# Side-chain swaps in an antibody Fv against an HPt domain-containing protein

The starting design was an antibody Fv that could not be placed reliably on its target, an HPt domain-containing protein from Actinomycetes.

Target sequence, possibly one domain of the protein: MTEQPVHDAVAALWERFRPLVSSRIETLERFAEGDPRLGAGEAARAAHNLAGALGSYGRHDGSRTARRIEQALRADTPLPEAWLRNEVARLRAEVQ

Starting design: VH: QVQLVQSGAEVKKPGSSVKVSCKASGYTFSSAAVHWVRQAPGQGLEWIGYIFLFFGMTEYNQKFKDKATITADESTNTAYMELSSLRSEDTAVYYCARLRKYIDYWGQGTLVTVSS VL: DIQMTQSPSTLSASVGDRVTITCSASSSVDNVHWYQQKPGKAPKLLIYTTSNLASGVPARFSGSGSGTEFTLTISSLQPDDFATYYCHQFNWDSSTFGQGTKVEVK

Folding the sequences together gives this model.
């Protein structure tokens, strides 16, 4: 019966890293709103880091959403602004 | 290698409907839009709408919003366009086309003839 | 919604002529793409992203422009170039073709 201590440790790590996750989501939100100080490369790196971190902390829906955002930001395809805003909103909801 | 193969020509009576298919091959179907474009006899190209599965988007030219319905079946890599309440002025060649940033591949066209 | 107006609508030319077709947008667009169409056939991509030649397109074709004014140029018209040409713009809300320019034998 070692599952309880592992779940407690992951939950504790999640709470400690939640501010960083929130900050990276904020970076994506500001990019989606057209902040001229943020480039697509910087936004793509934030999405990449979010996908990895959320996966590591068991937030698999959020990790998948972050991967979709990263894929879209790195693709050689125009990015629909409304789609990006909706996906970033979904990401924020999924990390709660 | 990319191919878009459309269903065959149709002859229809006014008031009926038609569903044109566009089977895609040679790429990941969800990764590009499928555009629908019509060309009436002797006329130019007119955009109807598109479906882009990756983004979950289906958009229409306002002129066709109540006329055309665009769908897709990802399991068969096939896009569809259904036209309802056909009239003689709907007689045209209907093309499907792939768009990533620009239209790079076209289907062969499907002639839809609406006559009494 | 963005209107694309081509000029001229019809152009009579001879083999060897320099041909220029203009596409004017009703508001600024990022890029224009050009298509060639021959009777009974689907359109074919000629120029993408304003100035890039599509694969297999001869070097006598070129494109330029920005903002609201774009051009397609054929430096020395060949028999294979008699066709109708369309400009096209796409943003996520609209996909607009010009009305077409028919290049025909003088």
């Amino acid at each position: 019966m070692t599952e309880q201590p592992v779940h407690d440790a992951v939950a504790a790590l999640w709470e400690r890293f939640r501010p960083l996750v929130s900050s990276r989501i904020e970076t994506l939100e500001r990019f989606a709103e057209g902040d001229p100080r943020l480039g697509a490369g910087e936004a793509a790196r934030a999405a990449h880091n979010l996908a990895g971190a959320l996966g590591s902390y068991g937030r698999h829906d959020g990790s998948r959403t972050a991967r979709r955002i990263e894929q879209a930001l790195r693709a050689d395809t125009p990015l629909p602004e409304a789609w990006l805003r909706n996906e970033v909103a979904r990401l924020r909801a999924e990390v709660q | 290698q990319v191919q878009l193969v459309q269903s065959g020509a149709e002859v229809k009576k006014p008031g009926s409907s038609v569903k044109v298919s566009c089977k895609a091959s040679g790429y990941t179907f969800s990764s590009a839009a499928v555009h629908w474009v019509r060309q009436a006899p002797g006329q130019g190209l007119e955009w109807i709408g598109y479906i882009f599965l990756f983004f979950g988007m289906t958009e229409y030219n306002q002129k066709f919003k109540d006329k055309a319905t665009i769908t897709a079946d990802e399991s068969t890599n096939t896009a569809y366009m259904e036209l309802s309440s056909l009239r003689s002025e709907d007689t045209a060649v209907y093309y499907c086309a792939r768009l990533r940033k620009y239209i790079d591949y076209w289907g062969q066209g499907t002639l839809v003839t609406v006559s009494s | 919604d963005i209107q694309m107006t081509q000029s001229p609508s019809t152009l009579s030319a001879s083999v060897g002529d320099r041909v220029t077709i203009t596409c004017s947008a009703s508001s600024s667009v990022d890029n224009v793409h050009w298509y060639q169409q021959k009777p009974g056939k689907a359109p074919k991509l000629l120029i993408y992203t304003t100035s890039n030649l599509a694969s297999g397109v001869p070097a006598r074709f070129s494109g330029s422009g920005s903002g609201t004014e774009f051009t397609l140029t054929i430096s020395s018209l060949q028999p294979d170039d008699f066709a109708t040409y369309y400009c096209h713009q796409f943003n996520w809300d609209s996909s607009t073709f010009g009305q077409g320019t028919k290049v025909e034998v003088k």

Every structure was computed, and every effect reflects how a structure prediction model rated the interface, so nothing was measured. Binder residues are marked VH or VL and numbered sequentially along each chain. Each candidate was built from, and compared with, the best design so far, called the template.

## VH F52N/R100K/K101L

The candidate carrying VH F52N/R100K/K101L ranked worse than the starting design. The swaps removed an aromatic ring from CDR-H2 and a positive charge from CDR-H3. Neither design had a dependable pose, so contacts could not explain the difference.

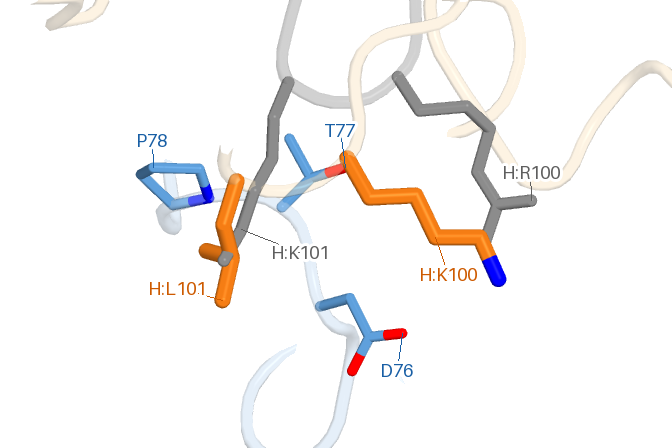
VH R100K and K101L are shown with target Asp76, Thr77 and Pro78, with old side chains gray, new ones orange and target residues blue. In every panel, a dashed line is a polar contact in that particular model; the description keeps to bonds found in a majority of the models.

## VH F52R

The predicted effect of VH F52R was negative. A flexible, charged side chain replaced a hydrophobic ring, but the placement of the Fv remained too uncertain to interpret. The starting design stayed the template.

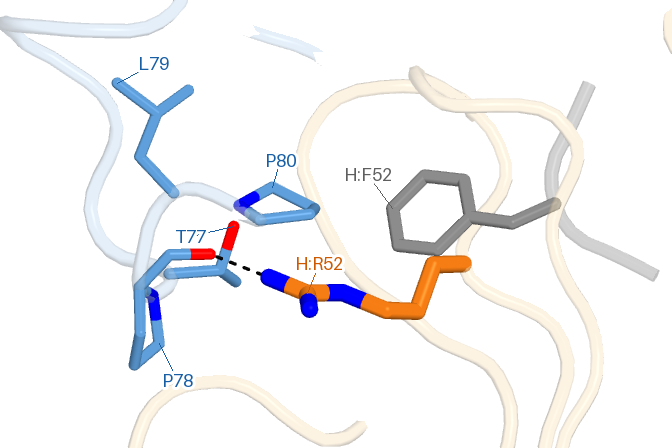
VH F52R is shown with target Thr77, Pro78, Leu79 and Pro80.

## VH A33L/L99M/R100K

VH A33L/L99M/R100K was predicted to be beneficial and became the template. The Fv now took a defined position against a target loop. VH Leu33 rested on target Pro78, which VH Met99 only grazed. VH Lys100 formed a salt bridge with target Asp76 and a hydrogen bond to its backbone. A larger hydrocarbon suits a proline ring, and an amine suits a carboxylate, but the contribution of each swap was not isolated.

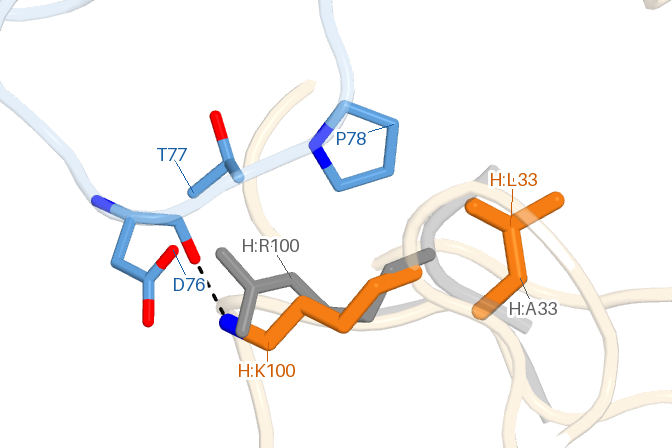
VH R100K and A33L appear with target Asp76, Thr77 and Pro78, with the old binder superimposed on the new pose.

## VH S31T

Predicted affinity rose with VH S31T, and the swap was carried forward. In CDR-H1, serine had only brushed target Asp76, Thr77 and Pro78, whereas threonine hydrogen-bonded through its backbone to Thr77. The added methyl group may therefore have helped indirectly, by influencing how the loop sat. The gain came even though VH Leu33 lost its packing against target Pro78.

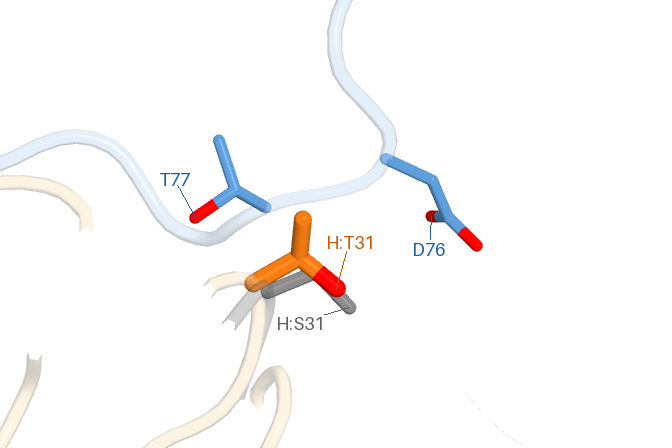
VH S31T is shown beside target Asp76 and Thr77.

## VH T31Y/F54N/F55L

VH T31Y/F54N/F55L ranked far worse than the template. VH Tyr31 lacked the backbone bond to target Thr77. In CDR-H2, VH Phe54 had lain against target Ala72 and Ala75, which the smaller, polar asparagine scarcely reached. VH Leu55 kept the partners of phenylalanine, target Ala72, Leu79, Pro80 and Trp83, and added a backbone hydrogen bond to Trp83. The losses plausibly outweighed that bond, although no single swap could be blamed.

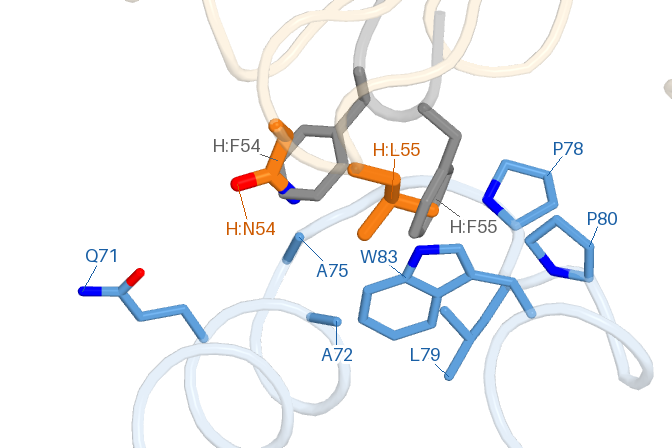
VH F55L and F54N appear with target residues including Ala72, Ala75, Leu79, Pro80 and Trp83.

## VH F52Y/F54M/K100V

Together, VH F52Y/F54M/K100V were predicted to be severely damaging. VH Tyr52 preserved the ring's contacts with target Pro78 and Pro80 and added a hydrogen bond to the Pro78 backbone. However, VH Met54 left the two target alanines for Thr77, VH Val100 could make neither polar interaction with target Asp76, and VH Thr31 lost its backbone bond. One new hydrogen bond apparently could not compensate.

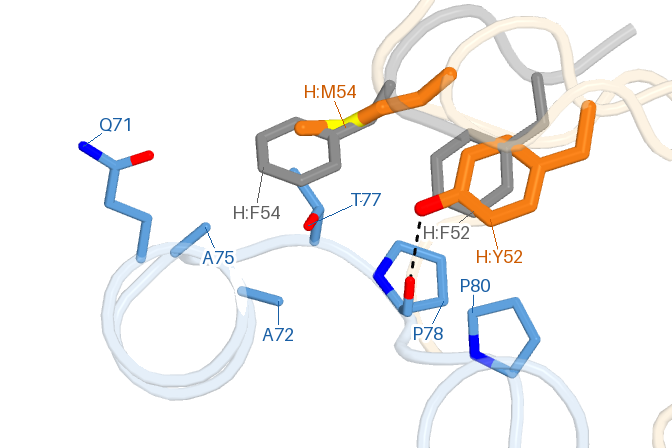
VH F52Y and F54M appear with target Gln71, Ala72, Ala75, Thr77, Pro78 and Pro80.

## VH T31I/F54Y/F55I

Predicted affinity fell sharply with VH T31I/F54Y/F55I. VH Ile31 retained the bond to target Thr77, and VH Tyr54 kept both alanine contacts while hydrogen-bonding to the backbone of target Gln71 and Ala72. Against this, VH Ile55 did not reach target Ala72, VH Phe52 left both target prolines, and VH Lys100 lost its bond to the target backbone. Disturbed packing was a possible cause, though the contacts did not clearly account for so large a fall.

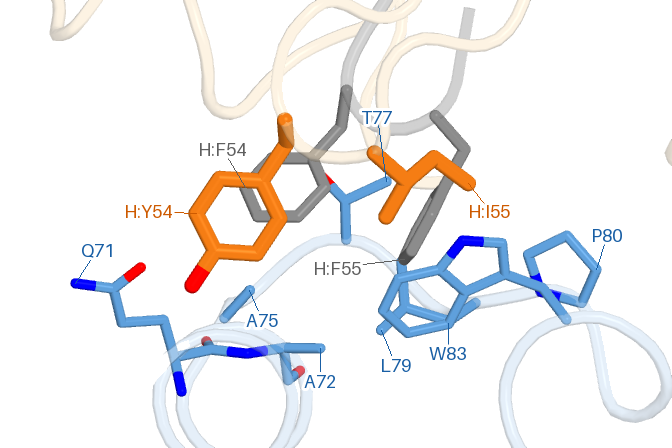
VH F55I and F54Y are drawn with target residues including Gln71, Ala72, Ala75, Pro80 and Trp83.

## VL D93S

VL D93S was predicted to be neutral, and the template was unchanged. Neither aspartate nor serine at this CDR-L3 position made lasting contact with the target, which probably explains why removing the charge mattered little.

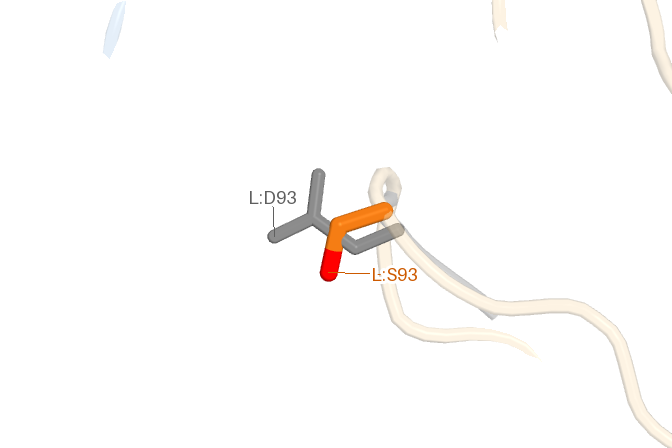
VL D93S is shown with no target residue near enough to draw.

## VH F55I

On its own, VH F55I had a negative predicted effect. Phenylalanine had spanned target Ala72, Leu79, Pro80 and Trp83, but isoleucine reached only the last two. Nearby, VH Phe52 moved from the target prolines to Thr77. Since both side chains are hydrophobic, the result suggested that this patch also needs the reach and flat shape of a ring.

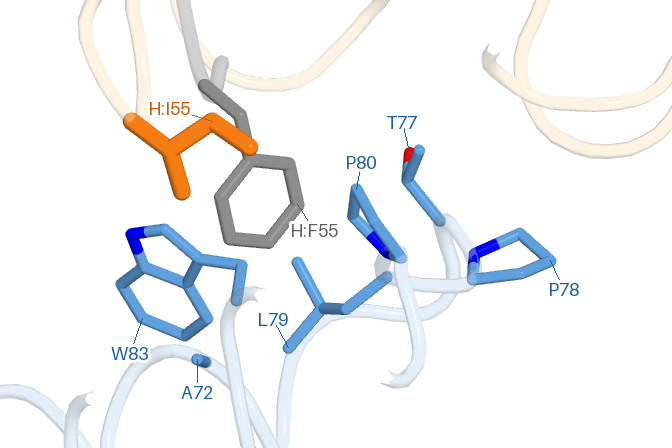
VH F55I appears with target Ala72, Thr77, Pro78, Leu79, Pro80 and Trp83.

## VL N31S

The VL N31S candidate ranked about level with the template and was not adopted. One small polar residue replaced another in CDR-L1, and neither engaged the target consistently.

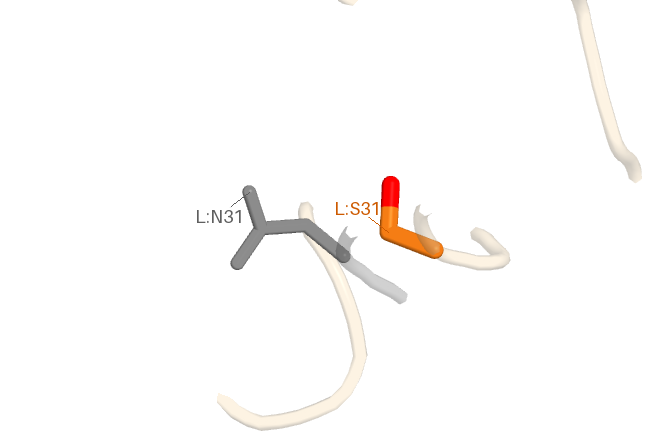
VL N31S is shown without target residues, none being close enough.

## VH M57D

VH M57D was predicted to be strongly deleterious. Methionine had leaned against target Pro80, and with aspartate the Fv could no longer be placed reliably. A carboxylate is costly to strip of water, and a proline ring offers it no polar partner, so the swap probably spoiled a useful nonpolar contact.

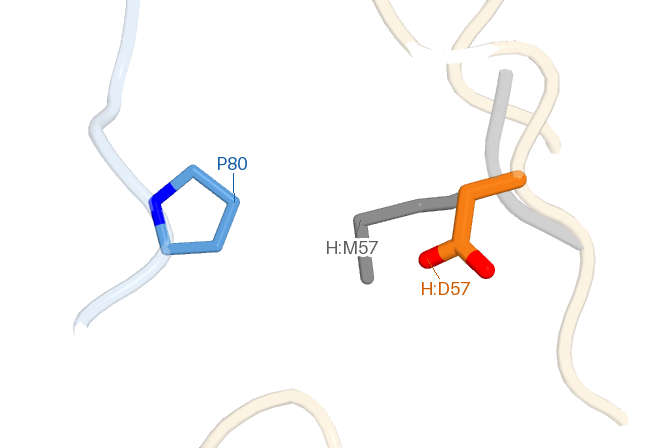
VH M57D appears beside target Pro80, with the candidate superimposed on the template's pose.

## VH F54T

With VH F54T, predicted affinity fell steeply. The ring had covered target Ala72 and Ala75, and the threonine candidate had no well-defined pose. Alanines leave a shallow nonpolar surface that a broad side chain can approach closely. Threonine was probably too short and polar to fill that role.

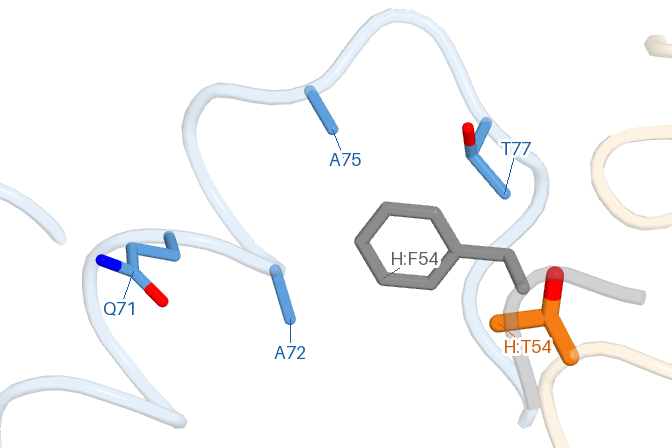
VH F54T is drawn with target Gln71, Ala72, Ala75 and Thr77.

## VH F55Y/K100R/K101R

VH F55Y/K100R/K101R was predicted to be tolerated, ranking about the same as the template, which was retained. VH Tyr55 kept all the partners of phenylalanine, consistent with a preference for a ring there. VH Arg100 maintained the salt bridge to target Asp76, and VH Arg101 formed another where lysine had made no steady contact. Meanwhile, the hydrogen bonds from VH positions 31 and 100 disappeared, so gains and losses may have balanced.

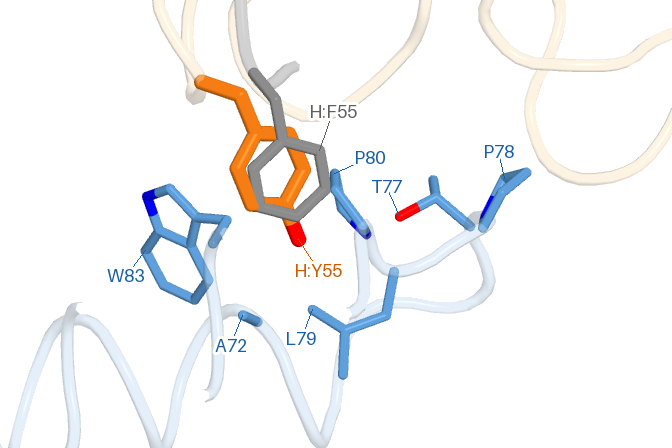
VH F55Y is shown with target Ala72, Thr77, Pro78, Leu79, Pro80 and Trp83.

## VH F52W/F55I/K100R

The predicted effect of VH F52W/F55I/K100R was strongly negative. The template's two rings had met the target's nonpolar patch and its lysine had paired with target Asp76, but the candidate had no trustworthy pose. VH F55I had already ranked worse alone. The bulky tryptophan may have added crowding, although there were no contacts to confirm this.

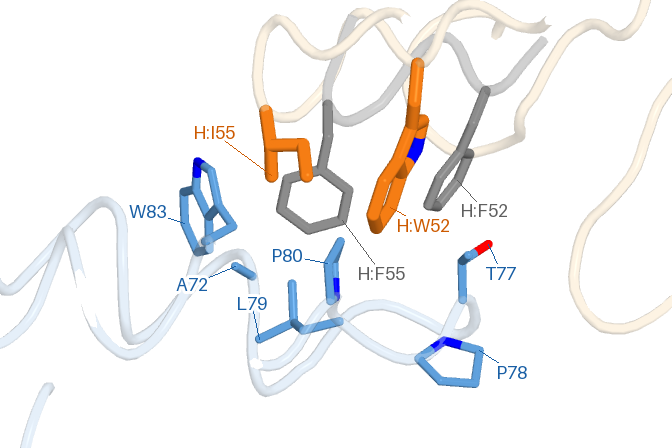
VH F55I and F52W appear with target Ala72, Thr77, Pro78, Leu79, Pro80 and Trp83.

## VH T31K/F52H/K100G

VH T31K/F52H/K100G ranked worse. VH Lys31 lost the backbone bond to target Thr77, and VH His52 gave up the proline contacts. VH Gly100, having no side chain, could not pair with target Asp76, although its backbone bonded to Thr77. VH Phe54 traded target Ala75 for Gln71 and Trp83. The new contacts seemingly made up only part of the loss.

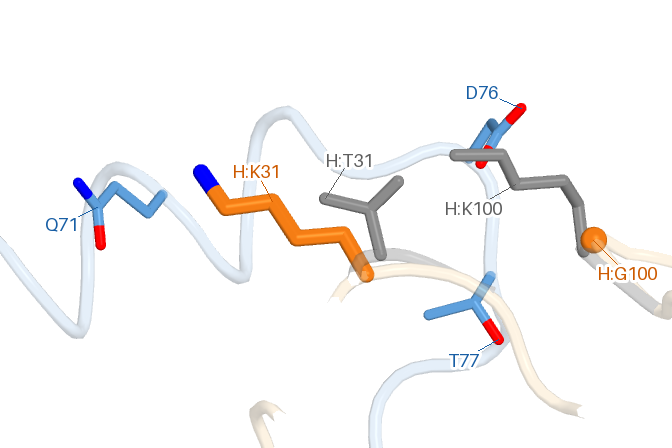
VH K100G and T31K appear with target Gln71, Asp76 and Thr77, with the old binder overlaid on the new pose.

## VL D30S

Predicted affinity was essentially unchanged by VL D30S, and the swap was not kept. This CDR-L1 position had no persistent target contact before or after, so its charge appeared unimportant to the interface.

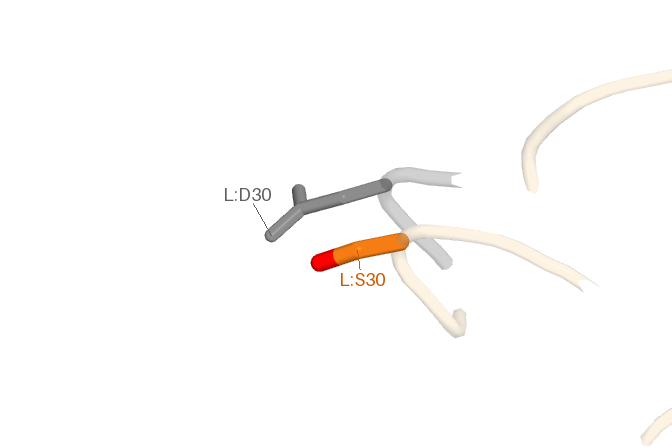
VL D30S is shown with no target residue within drawing distance.

## VH F55T

VH F55T was predicted to be highly damaging. Of the ring's former partners, threonine retained only target Trp83. The pose shifted, with VH Phe52 moving from the target prolines to Thr77 and Leu79, and VH Phe54 from target Ala75 to Gln71. The penalty exceeded that for isoleucine, suggesting that both size and nonpolar surface mattered here.

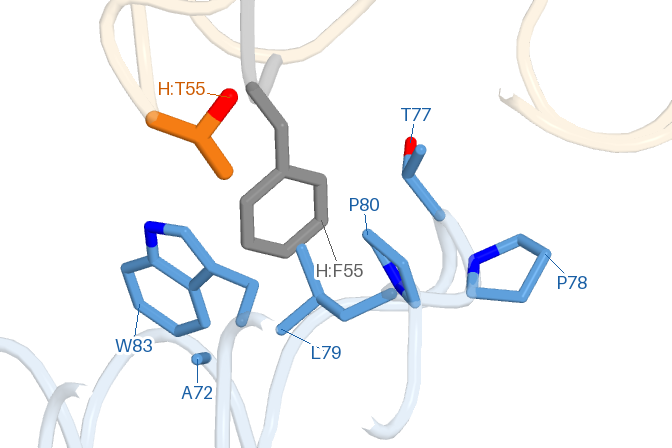
VH F55T is drawn with target Ala72, Thr77, Pro78, Leu79, Pro80 and Trp83.

## VH T31L/F52I with VL D93S

The candidate combining VH T31L/F52I with VL D93S ranked far better and became the template. VH Leu31 kept the backbone bond to target Thr77, and its longer side chain reached Gln71. VH Ile52 only skimmed target Thr77, giving up the proline contacts. The unchanged VH Phe54 left target Ala75, settled against Arg68 and Gln71, and hydrogen-bonded through its own backbone to Arg68. VH Lys100 lost both its salt bridge and its hydrogen bond to target Asp76.

A smaller residue at VH 52 and a longer one at VH 31 may have let CDR-H2 sit more fully against the target helix. VL D93S had been neutral alone, which pointed to the VH pair, but neither member was tested separately.

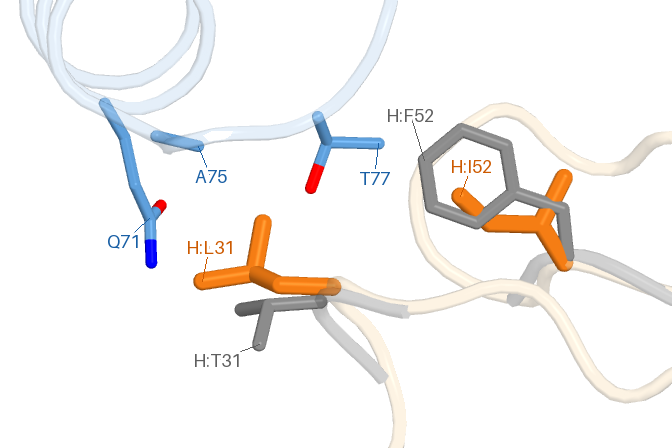
VH T31L and F52I appear with target Gln71, Ala75 and Thr77, with the old binder overlaid on the new pose.

## VH S31L/A33L/F52I/L99M/R100K with VL D93S

That last candidate was the best overall. With these accumulated swaps, it ranked far better than the starting design and had a confidently predicted interface.

Final design: VH: QVQLVQSGAEVKKPGSSVKVSCKASGYTFSLALVHWVRQAPGQGLEWIGYIILFFGMTEYNQKFKDKATITADESTNTAYMELSSLRSEDTAVYYCARMKKYIDYWGQGTLVTVSS VL: DIQMTQSPSTLSASVGDRVTITCSASSSVDNVHWYQQKPGKAPKLLIYTTSNLASGVPARFSGSGSGTEFTLTISSLQPDDFATYYCHQFNWSSSTFGQGTKVEVK

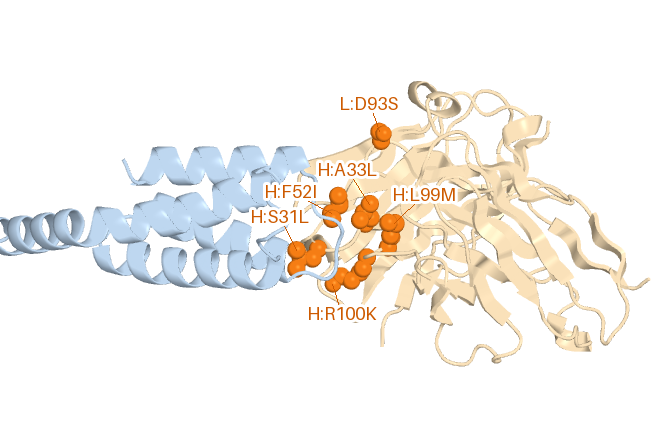
The whole final complex is shown with the target pale blue, the binder pale orange and side chains that differ from the start as orange spheres.

## What the target wants from a binder

The predictions favored a hydrophobic CDR-H2 spanning the target's helical and loop residues. VH Phe54 lay against target Arg68, Gln71, Ala72 and Trp83, while VH Phe55 covered Ala72, Leu79, Pro80 and Trp83, and VH Met57 met Pro80. Single swaps supported all three positions, pointing to rings at VH 54 and 55 and a nonpolar side chain at VH 57. Tyrosine was tolerated at VH 55 in one combination.

Around this core, the best design paired leucine at VH 31, its backbone bonded to target Thr77, with isoleucine at VH 52. Positive charge in CDR-H3 appeared to suit target Asp76: VH Lys100 and Lys101 both contacted it, with Lys101 supplying the final salt bridge. VL Phe90 rested on target Pro78, and VL Trp92 on Pro78, Leu79 and Pro80, although neither aromatic residue was varied.

The predictions disfavored threonine at VH 54 or 55, isoleucine at VH 55 and aspartate at VH 57. Single serine swaps at VL 30, 31 and 93 changed little, and added hydrogen bonds did not rescue candidates that disturbed the aromatic core.